The target is Hcp1 family type VI secretion system effector, a bacterial protein.

Target sequence: MAIDIFAKLGDIKGESLDSKHKDEIEVLSWSWGVTNAVTLAGSGAGQGRASFHDLSFTHKIDKASPVLMQACATGVHLKEATITHRKAGKGQQEFLVIKMNDVIVTAIMDAESREGDSAESVSLAFAKIDVAYRPAKADGSLDAGIHFKYDLKANKEA

Starting binder sequence: DPLEEEIARLEARLDALYARQIVLLLQLMFLAVEIQKDPGNEALRREFARVRREKDRVKAEYRAVEDELEAVKRAARQ

Structure prediction before any mutation:
Amino acid sequence: MAIDIFAKLGDIKGESLDSKHKDEIEVLSWSWGVTNAVTLAGSGAGQGRASFHDLSFTHKIDKASPVLMQACATGVHLKEATITHRKAGKGQQEFLVIKMNDVIVTAIMDAESREGDSAESVSLAFAKIDVAYRPAKADGSLDAGIHFKYDLKANKEA
Amino acid sequence: DPLEEEIARLEARLDALYARQIVLLLQLMFLAVEIQKDPGNEALRREFARVRREKDRVKAEYRAVEDELEAVKRAARQ
Repeated sequence: MAIDIFAKLGDIKGESLDSKHKDEIEVLSWSWGVTNAVTLAGSGAGQGRASFHDLSFTHKIDKASPVLMQACATGVHLKEATITHRKAGKGQQEFLVIKMNDVIVTAIMDAESREGDSAESVSLAFAKIDVAYRPAKADGSLDAGIHFKYDLKANKEA
Repeated sequence: DPLEEEIARLEARLDALYARQIVLLLQLMFLAVEIQKDPGNEALRREFARVRREKDRVKAEYRAVEDELEAVKRAARQ
């Protein structure tokens, strides 16, 4: 897979040398999802509500790691965080951009492998999220975007 | 080179499956918001379950194609 993923978490500096994402964190994998206790249709039980999970990503341990650990331990609020997905190679544009506001690092988990790869998983909670997805067209340009925007504070009381 | 062509085909398939997973994830997010607004709506809950199953299936296919690509790359190095 030839996708570059970068995380910009407030002013926390990673080790990216990319010309457009310098000092951002180079992301290996990410996950975000929704779970709920949705029951099968036809039961008559209106059970369950959707609940959005924290967004998590993994990266190689780098100079951001001790700063992220401190942010987690102290509960520092970051004004914004951005995760950018770009197809690697020339001519590709950024096809998926996830912007979050009022962000807290909620968990850090470090792992070592036998091959010496040190990976760190970072979980982020946020008050607002804006997911912009622009699928590539056949000619390599990006199509019109799909936006998902959600304000967790505003909908918590509805 | 037949092995290089197969590698390119499998890599293109992985890209398509990745994009498909993004679309399905976004569909789940939109449905989740609609379900929160109307929790008793059985049609929305059925659609959420359907999309979730489809996303699980696409994820499983992604992993299978990853395994196949690794096997082809190993054969190309012999």

Everything reported here, structures and binding effects alike, is computed from predicted complexes and their interfaces; nothing has been measured.

Step 1: Met29Phe, Ala32Leu and Phe48Tyr

Q: Can I order Met29Phe, Ala32Leu and Phe48Tyr together without worrying about losing binding?

A: No, predicted binding drops sharply. In the starting design, Met29 on the binder's helix 1 lies against the target's Trp32, Gly33, Val34, Phe52 and Phe148. Ala32, further along that helix, meets the target's Val34 and Phe52, and Phe48 on helix 2 covers Val34 and Asn36. The variant's model settles on no reliable placement, so there are no new contacts to read. Larger side chains at 29 and 32 may crowd the interface, but the three mutations can't be separated. The starting design remains the running best.

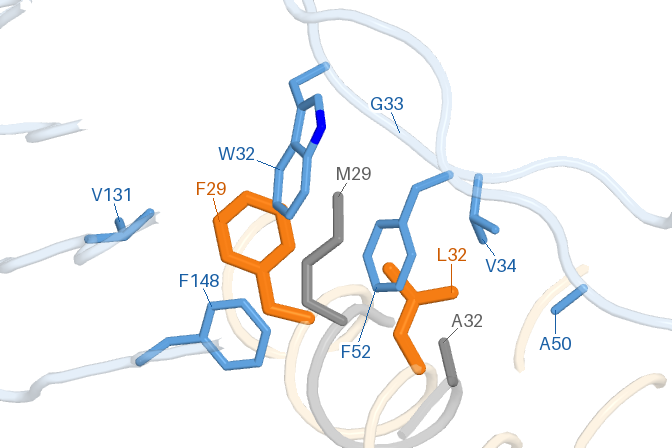
Met29Phe and Ala32Leu near the target's Trp32, Gly33, Val34, Ala50, Phe52, Val131 and Phe148, with old side chains gray, new ones orange and target residues blue. Here and below, any dashes link polar atoms that lie close in one sampled model; the description keeps to bonds found in a majority of the models.

Step 2: Ala19His and Met29Ser

Q: Describe how the Ala19His, Met29Ser variant binds the target compared with the running best.

A: It is predicted to bind more tightly. Both positions are on helix 1. Ala19 only grazes the target's Tyr133, whereas His19 lies against Phe95 and Tyr133 and hydrogen-bonds to Tyr133. Ser29 keeps Met29's contact with Phe148 but gives up Trp32, Gly33, Val34 and Phe52. The binder's Gln36 swaps a hydrogen bond to the backbone of Ala50 for one to Asn155. His19, both aromatic and polar, probably suits Tyr133, though the pair is only tested together. Both mutations carry forward.

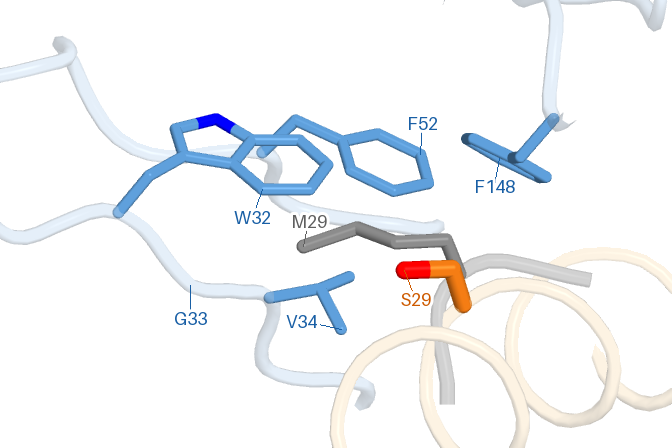
Met29Ser near the target's Trp32, Gly33, Val34, Phe52 and Phe148.

Step 3: Phe30Tyr and Val33Leu

Q: What verdict would you give Phe30Tyr with Val33Leu for binding the target?

A: Unfavourable; predicted binding goes down. Yet these helix 1 positions lose nothing on paper. Tyr30 stays against the target's Phe148 and adds a hydrogen bond to the backbone of His147. Leu33 keeps Val33's contacts with Phe148, Tyr150 and Glu157 and adds Phe52. The contacts don't explain the decline, and neither mutation can be blamed alone. The running best is unchanged.

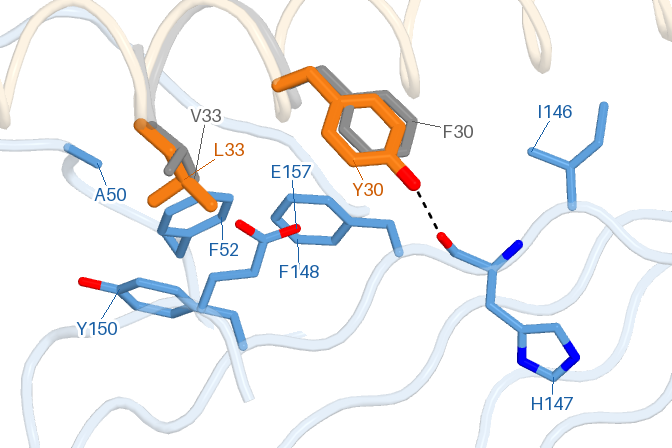
Phe30Tyr and Val33Leu near the target's Ala50, Phe52, Ile146, His147, Phe148, Tyr150 and Glu157.

Step 4: Leu26Phe and Leu31Phe

Q: Is the Leu26Phe, Leu31Phe variant worth pursuing for binding?

A: No, it is predicted to bind worse. On helix 1, Leu26 sits against the target's Val131, Tyr133 and Ile146; Phe26 keeps all three and reaches His147 and Phe148 as well. Position 31 has no lasting contact with the target in either form. Gln36 even gains a hydrogen bond to the backbone of the target's Ala50. So the contacts again leave the result unexplained. Neither mutation is kept.

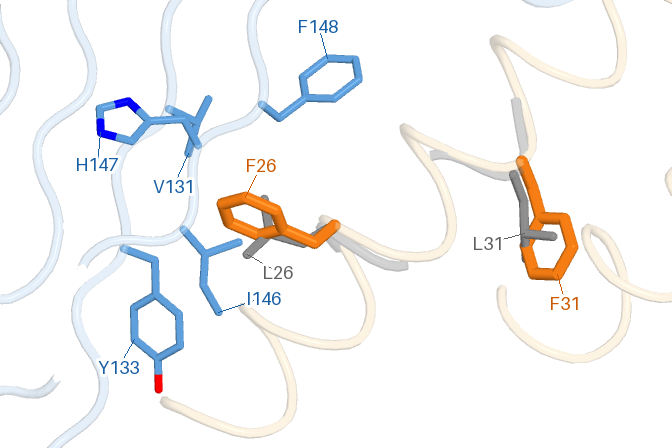
Leu26Phe and Leu31Phe near the target's Val131, Tyr133, Ile146, His147 and Phe148.

Step 5: Leu25Ile and Gln36Arg

Q: Can I order Leu25Ile and Gln36Arg together without worrying about losing binding?

A: No, a large loss of binding is predicted. In the running best, Leu25 rests on the target's Trp32. Gln36, near the end of helix 1, hydrogen-bonds to Tyr150 and to Asn155, including the backbone of Asn155. The variant yields no trustworthy pose, so what replaces these contacts is unknown. Arg36 brings a positive charge and a longer side chain to a spot where neutral Gln bonds well, which may be part of the trouble. The running best stays put.

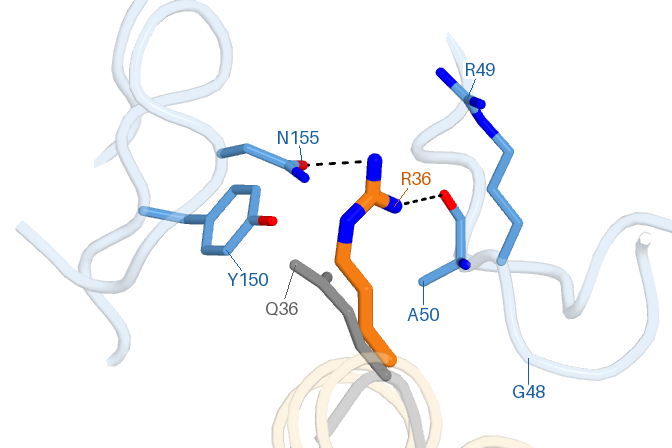
Gln36Arg near the target's Gly48, Arg49, Ala50, Tyr150 and Asn155.

Step 6: Arg45Ala and Phe48Leu

Q: Describe how the Arg45Ala, Phe48Leu variant binds the target compared with the running best.

A: It is predicted to bind about as well. Both residues are on helix 2. Arg45 touches the target's Val38, and Ala45 reaches nothing steadily. Phe48 covers Val34, Thr35 and Asn36, while Leu48 keeps only Asn36. Elsewhere, Gln36 gains a hydrogen bond to the backbone of the target's Ala50, and the binder's Arg52 gains one to the backbone of Val34. These gains may offset the losses. With no improvement, the mutations aren't carried forward.

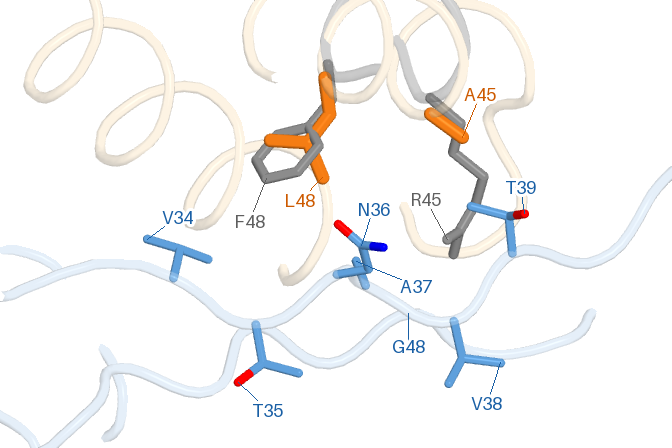
Arg45Ala and Phe48Leu near the target's Val34, Thr35, Asn36, Ala37, Val38, Thr39 and Gly48.

Step 7: Ser29Asn

Q: What verdict would you give Ser29Asn for binding the target?

A: Strongly unfavourable; predicted binding falls a long way. This mutation stands alone, so the effect belongs to position 29. Ser29 sits against the target's Phe148, but with Asn29 the model finds no convincing arrangement. Asn is larger than Ser and carries a polar amide, perhaps a poor match for an aromatic neighbour. Size alone can't be the rule, since the starting design holds a Met here. Ser29 stays.

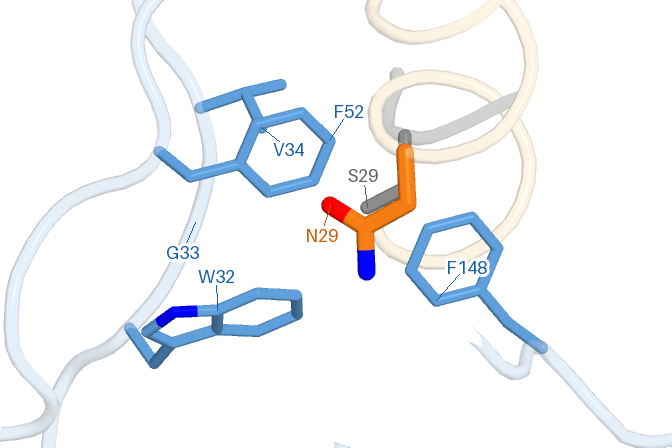
Ser29Asn near the target's Trp32, Gly33, Val34, Phe52 and Phe148.

Step 8: Glu11Asp, Asp15Val and Val23Arg

Q: Is the Glu11Asp, Asp15Val, Val23Arg variant worth pursuing for binding?

A: Yes, it is predicted to bind better. All three lie on helix 1. Glu11 has no lasting contact, and Asp11 just brushes the target's Met1 and Ala2. Asp15 has a faint contact with Lys87, which Val15 trades for a faint one with Ile3. Val23 skims Tyr133, while Arg23 lies firmly against it. The binder's Tyr18 also picks up His85. Arg23's longer side chain probably helps it cover Tyr133, but the three share the credit. All carry forward.

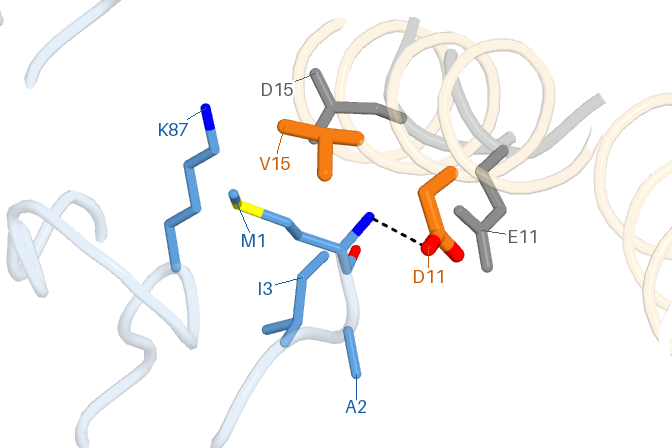
Glu11Asp and Asp15Val near the target's Met1, Ala2, Ile3 and Lys87.

Step 9: Val15Phe and Ile22Phe

Q: Can I order Val15Phe and Ile22Phe together without worrying about losing binding?

A: No, predicted binding drops heavily, even though contacts multiply. Val15 only brushes the target's Ile3; Phe15 presses on Met1, Ile3, Lys87 and Phe95. Phe22 keeps Ile22's contacts with Leu96 and Tyr133, but exchanges Phe95 for Trp30. The binder's Leu14, Tyr18 and Tyr62 all now touch Met1, while Leu25 loses Trp30. Two bulky rings may be disturbing the neighbouring fit. The running best is retained.

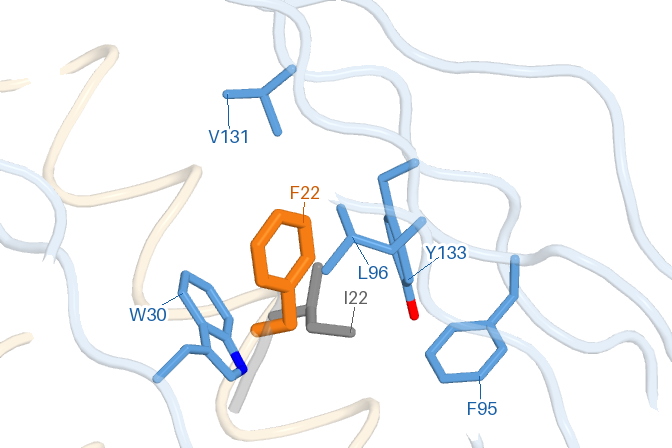
Ile22Phe near the target's Trp30, Phe95, Leu96, Val131 and Tyr133.

Step 10: Arg52Leu

Q: Describe how the Arg52Leu variant binds the target compared with the running best.

A: It is predicted to bind far more weakly. Arg52, on helix 2, makes only light contact with the target's Val34, Thr35 and Asn36, yet replacing it alone leaves the model without a dependable pose. Leu has neither Arg's positive charge nor its ability to hydrogen-bond, a likely reason for the loss. Arg52 stays.

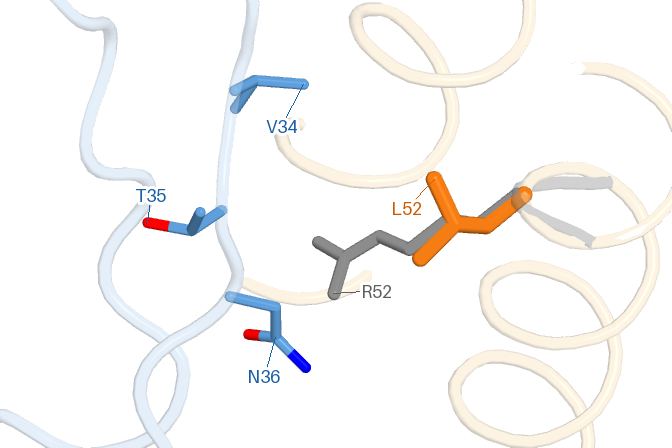
Arg52Leu, laid onto the earlier design's pose, near the target's Val34, Thr35 and Asn36.

Step 11: Leu25His, Ala32Leu and Pro39His

Q: What verdict would you give Leu25His, Ala32Leu and Pro39His together for binding the target?

A: Very unfavourable; a large drop in binding is predicted. Leu25 lies against the target's Trp30 and Trp32, Ala32 against Val34 and Phe52, and Pro39, in the loop between the helices, lightly meets Gln47. None of the replacements can be read, because the complex isn't placed with confidence. Leu32 may simply be too large for its position, but the other two mutations could be equally to blame. All three are dropped.

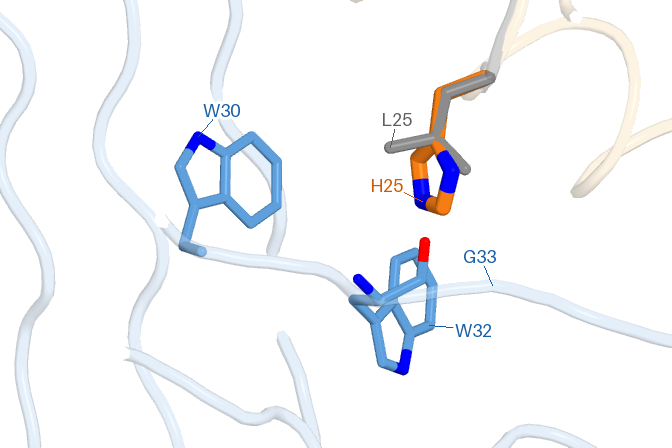
Leu25His, laid onto the earlier design's pose, near the target's Trp30, Trp32 and Gly33.

Step 12: Ala32Asn

Q: Is the Ala32Asn variant worth pursuing for binding?

A: No, it is predicted to bind much worse. Here position 32 is changed by itself. Ala32 fits against the target's Val34 and Phe52, both hydrophobic; with Asn32, no credible pose emerges. Asn is both larger and more polar than Ala, and either property could plausibly hurt here. Ala32 remains in the running best.

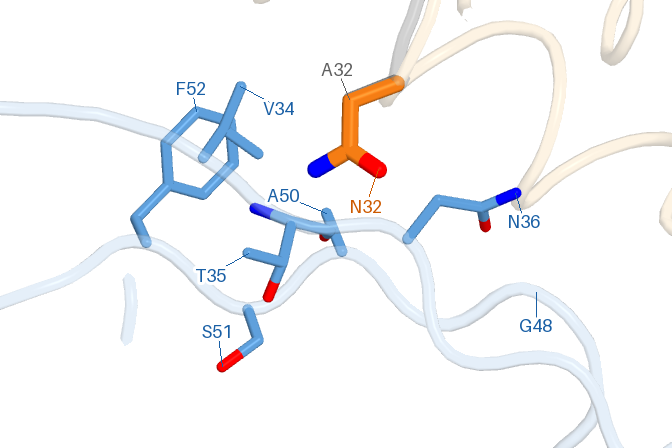
Ala32Asn, laid onto the earlier design's pose, near the target's Val34, Thr35, Asn36, Gly48, Ala50, Ser51 and Phe52.

Step 13: Val15Ile, Phe30Val and Gln36Trp

Q: Can I order Val15Ile, Phe30Val and Gln36Trp together without worrying about losing binding?

A: No, binding is predicted to fall steeply. Ile15 gains the target's Ala2 and Lys87 in place of a faint touch on Ile3. Val30 loses Ile146 and barely reaches Phe148, both of which Phe30 covers. Trp36 rests on Arg49 and Asn155 but forfeits Gln36's hydrogen bonds to Tyr150 and Asn155. Leu25 also loses Trp30. The missing hydrogen bonds may matter most, though the mutations aren't separated. None is kept.

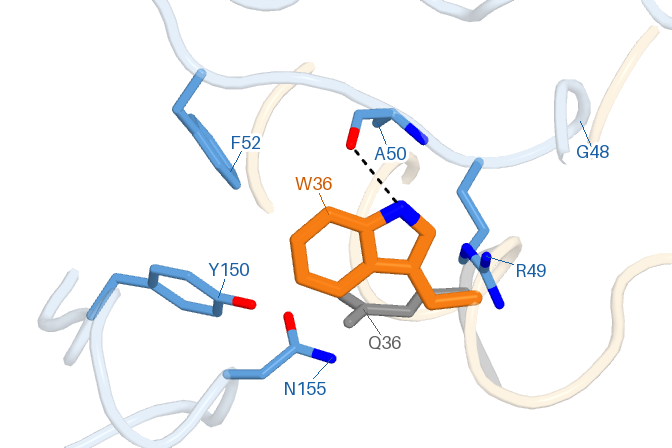
Gln36Trp near the target's Gly48, Arg49, Ala50, Phe52, Tyr150 and Asn155.

Step 14: Ala32Gly

Q: Describe how the Ala32Gly variant binds the target compared with the running best.

A: It is predicted to bind more tightly, and this single mutation accounts for the gain. Gly32 itself only skims the target's Val34, Ala50 and Phe52. Its neighbours do more: Val33 gains Phe52, Ile35 gains Ala50, and Gln36 adds a hydrogen bond to the backbone of Ala50. Removing even Ala's small side chain probably lets this part of helix 1 fit better. Gly32 joins the running best.

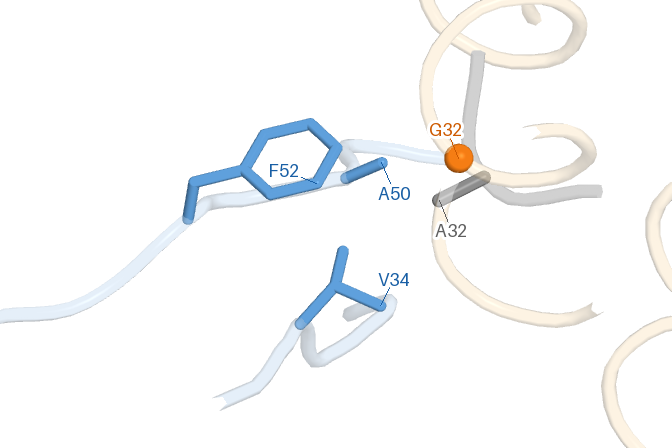
Ala32Gly near the target's Val34, Ala50 and Phe52.

Step 15: Val33Pro, Arg45Gln and Lys73Arg

Q: What verdict would you give Val33Pro, Arg45Gln and Lys73Arg together for binding the target?

A: Strongly unfavourable; predicted binding goes down by a wide margin. Pro33 keeps the target's Phe52, Tyr150 and Glu157 but loses Phe148. Arg45 lies along Val38, Gly46 and Gly48 and hydrogen-bonds to the backbone of Gly46; Gln45 only skims Asn36, Val38 and Gly48. Arg73, on helix 2, faintly touches Met1. Ile22 loses Phe95, and Gln36 no longer rests against Tyr150. Proline generally fits badly inside a helix, a likely contributor, but the mutations came together. The running best stands.

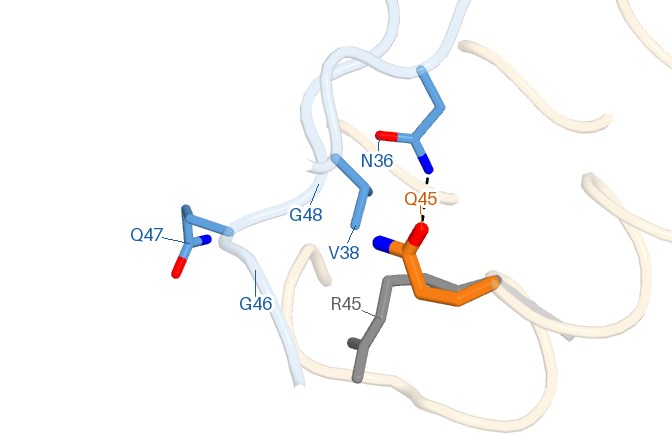
Arg45Gln near the target's Asn36, Val38, Gly46, Gln47 and Gly48.

Step 16: Ile22Val, Lys55Arg and Lys73Arg

Q: Is the Ile22Val, Lys55Arg, Lys73Arg variant worth pursuing for binding?

A: Not for binding; it is predicted to be essentially unchanged. Val22 loses Ile22's contact with the target's Phe95 but keeps Leu96 and Tyr133. Positions 55 and 73, on helix 2, have no steady contact before or after. Gln36 now also rests on Ala50. Val is only slightly smaller than Ile, which fits so small an effect. The mutations aren't adopted.

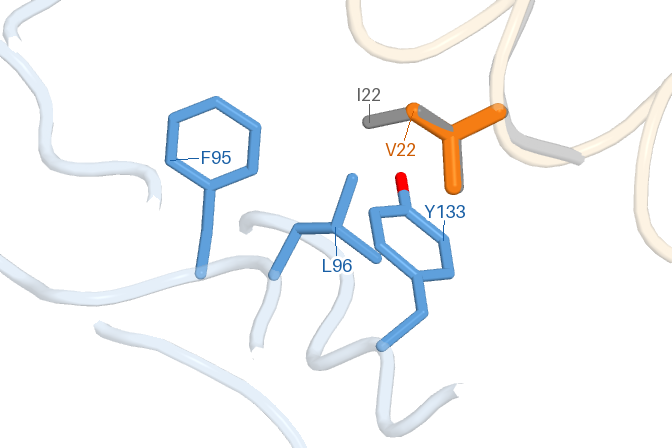
Ile22Val near the target's Phe95, Leu96 and Tyr133.

Step 17: Lys73Arg

Q: Can I order Lys73Arg without worrying about losing binding?

A: Yes, binding is predicted to hold steady. Neither Lys73 nor Arg73 makes a lasting contact with the target, and both are positively charged, so little should change. The one difference listed is Gln36 resting on the target's Ala50. With nothing gained, Lys73 stays.

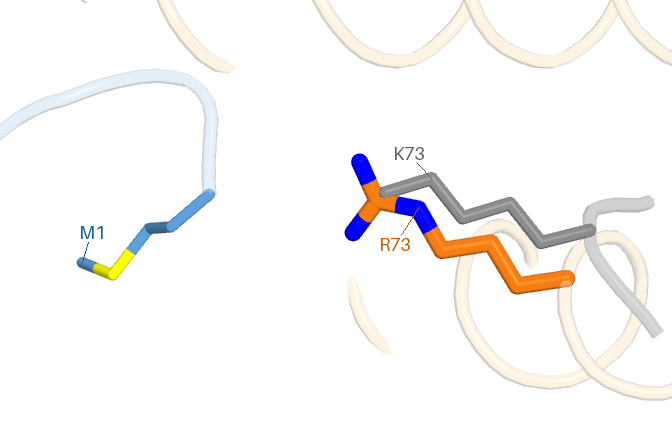
Lys73Arg near the target's Met1.

The overall best is the design from step 14, predicted to bind far better than the starting design. It carries Glu11Asp, Asp15Val, Ala19His, Val23Arg, Met29Ser and Ala32Gly.

Final binder sequence: DPLEEEIARLDARLVALYHRQIRLLLQLSFLGVEIQKDPGNEALRREFARVRREKDRVKAEYRAVEDELEAVKRAARQ

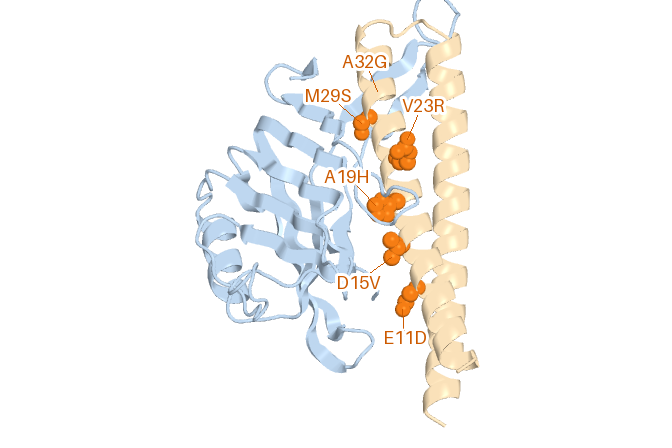
The whole final complex, with the target pale blue, the binder pale orange and the side chains that differ from the start shown as orange spheres.

What this target wants from a binder

Q: Which positions carry the interface, and what does each need?

A: Helix 1 does most of the work. The clearest lesson is at position 32, facing the target's Val34 and Phe52: the predictions favor the smallest residue, with Gly better than Ala and Asn much worse. Leu appears only in failing combinations. At 29, beside Phe148, they favor Ser over Asn; Ser's advantage over Met is less certain because it arrived with His19.

Around the target's Phe95 and Tyr133, the predictions favor His19 and Arg23, though each came with other mutations. Ile22 suits the same area, and Val22 seems tolerable. Leu25 and Leu26 supply hydrophobic contact to the tryptophans and to Val131 and Tyr133; every replacement tried was in a losing combination. At 15, a modest Val is in the best design, while variants with Phe or Ile fared much worse alongside other changes.

Near the end of helix 1, keep Gln36, a neutral side chain that hydrogen-bonds to Tyr150, Asn155 and the backbone of Ala50. Phe30 and Val33 are also best left alone on present evidence. On helix 2, Arg52 matters: in the final model it hydrogen-bonds to the backbone of Val34, and Leu there is predicted to be very costly. Arg45 and Phe48 look more forgiving, since Ala45 with Leu48 held steady.

Q: What should I avoid?

A: Avoid bulk or added polarity at 32, Asn at 29 and the loss of Arg52. Be wary of proline within helix 1 and of large aromatics at 15 and 22, though those warnings rest on combined mutations. Above all, don't simply count contacts: several variants that gained them were still predicted to bind worse.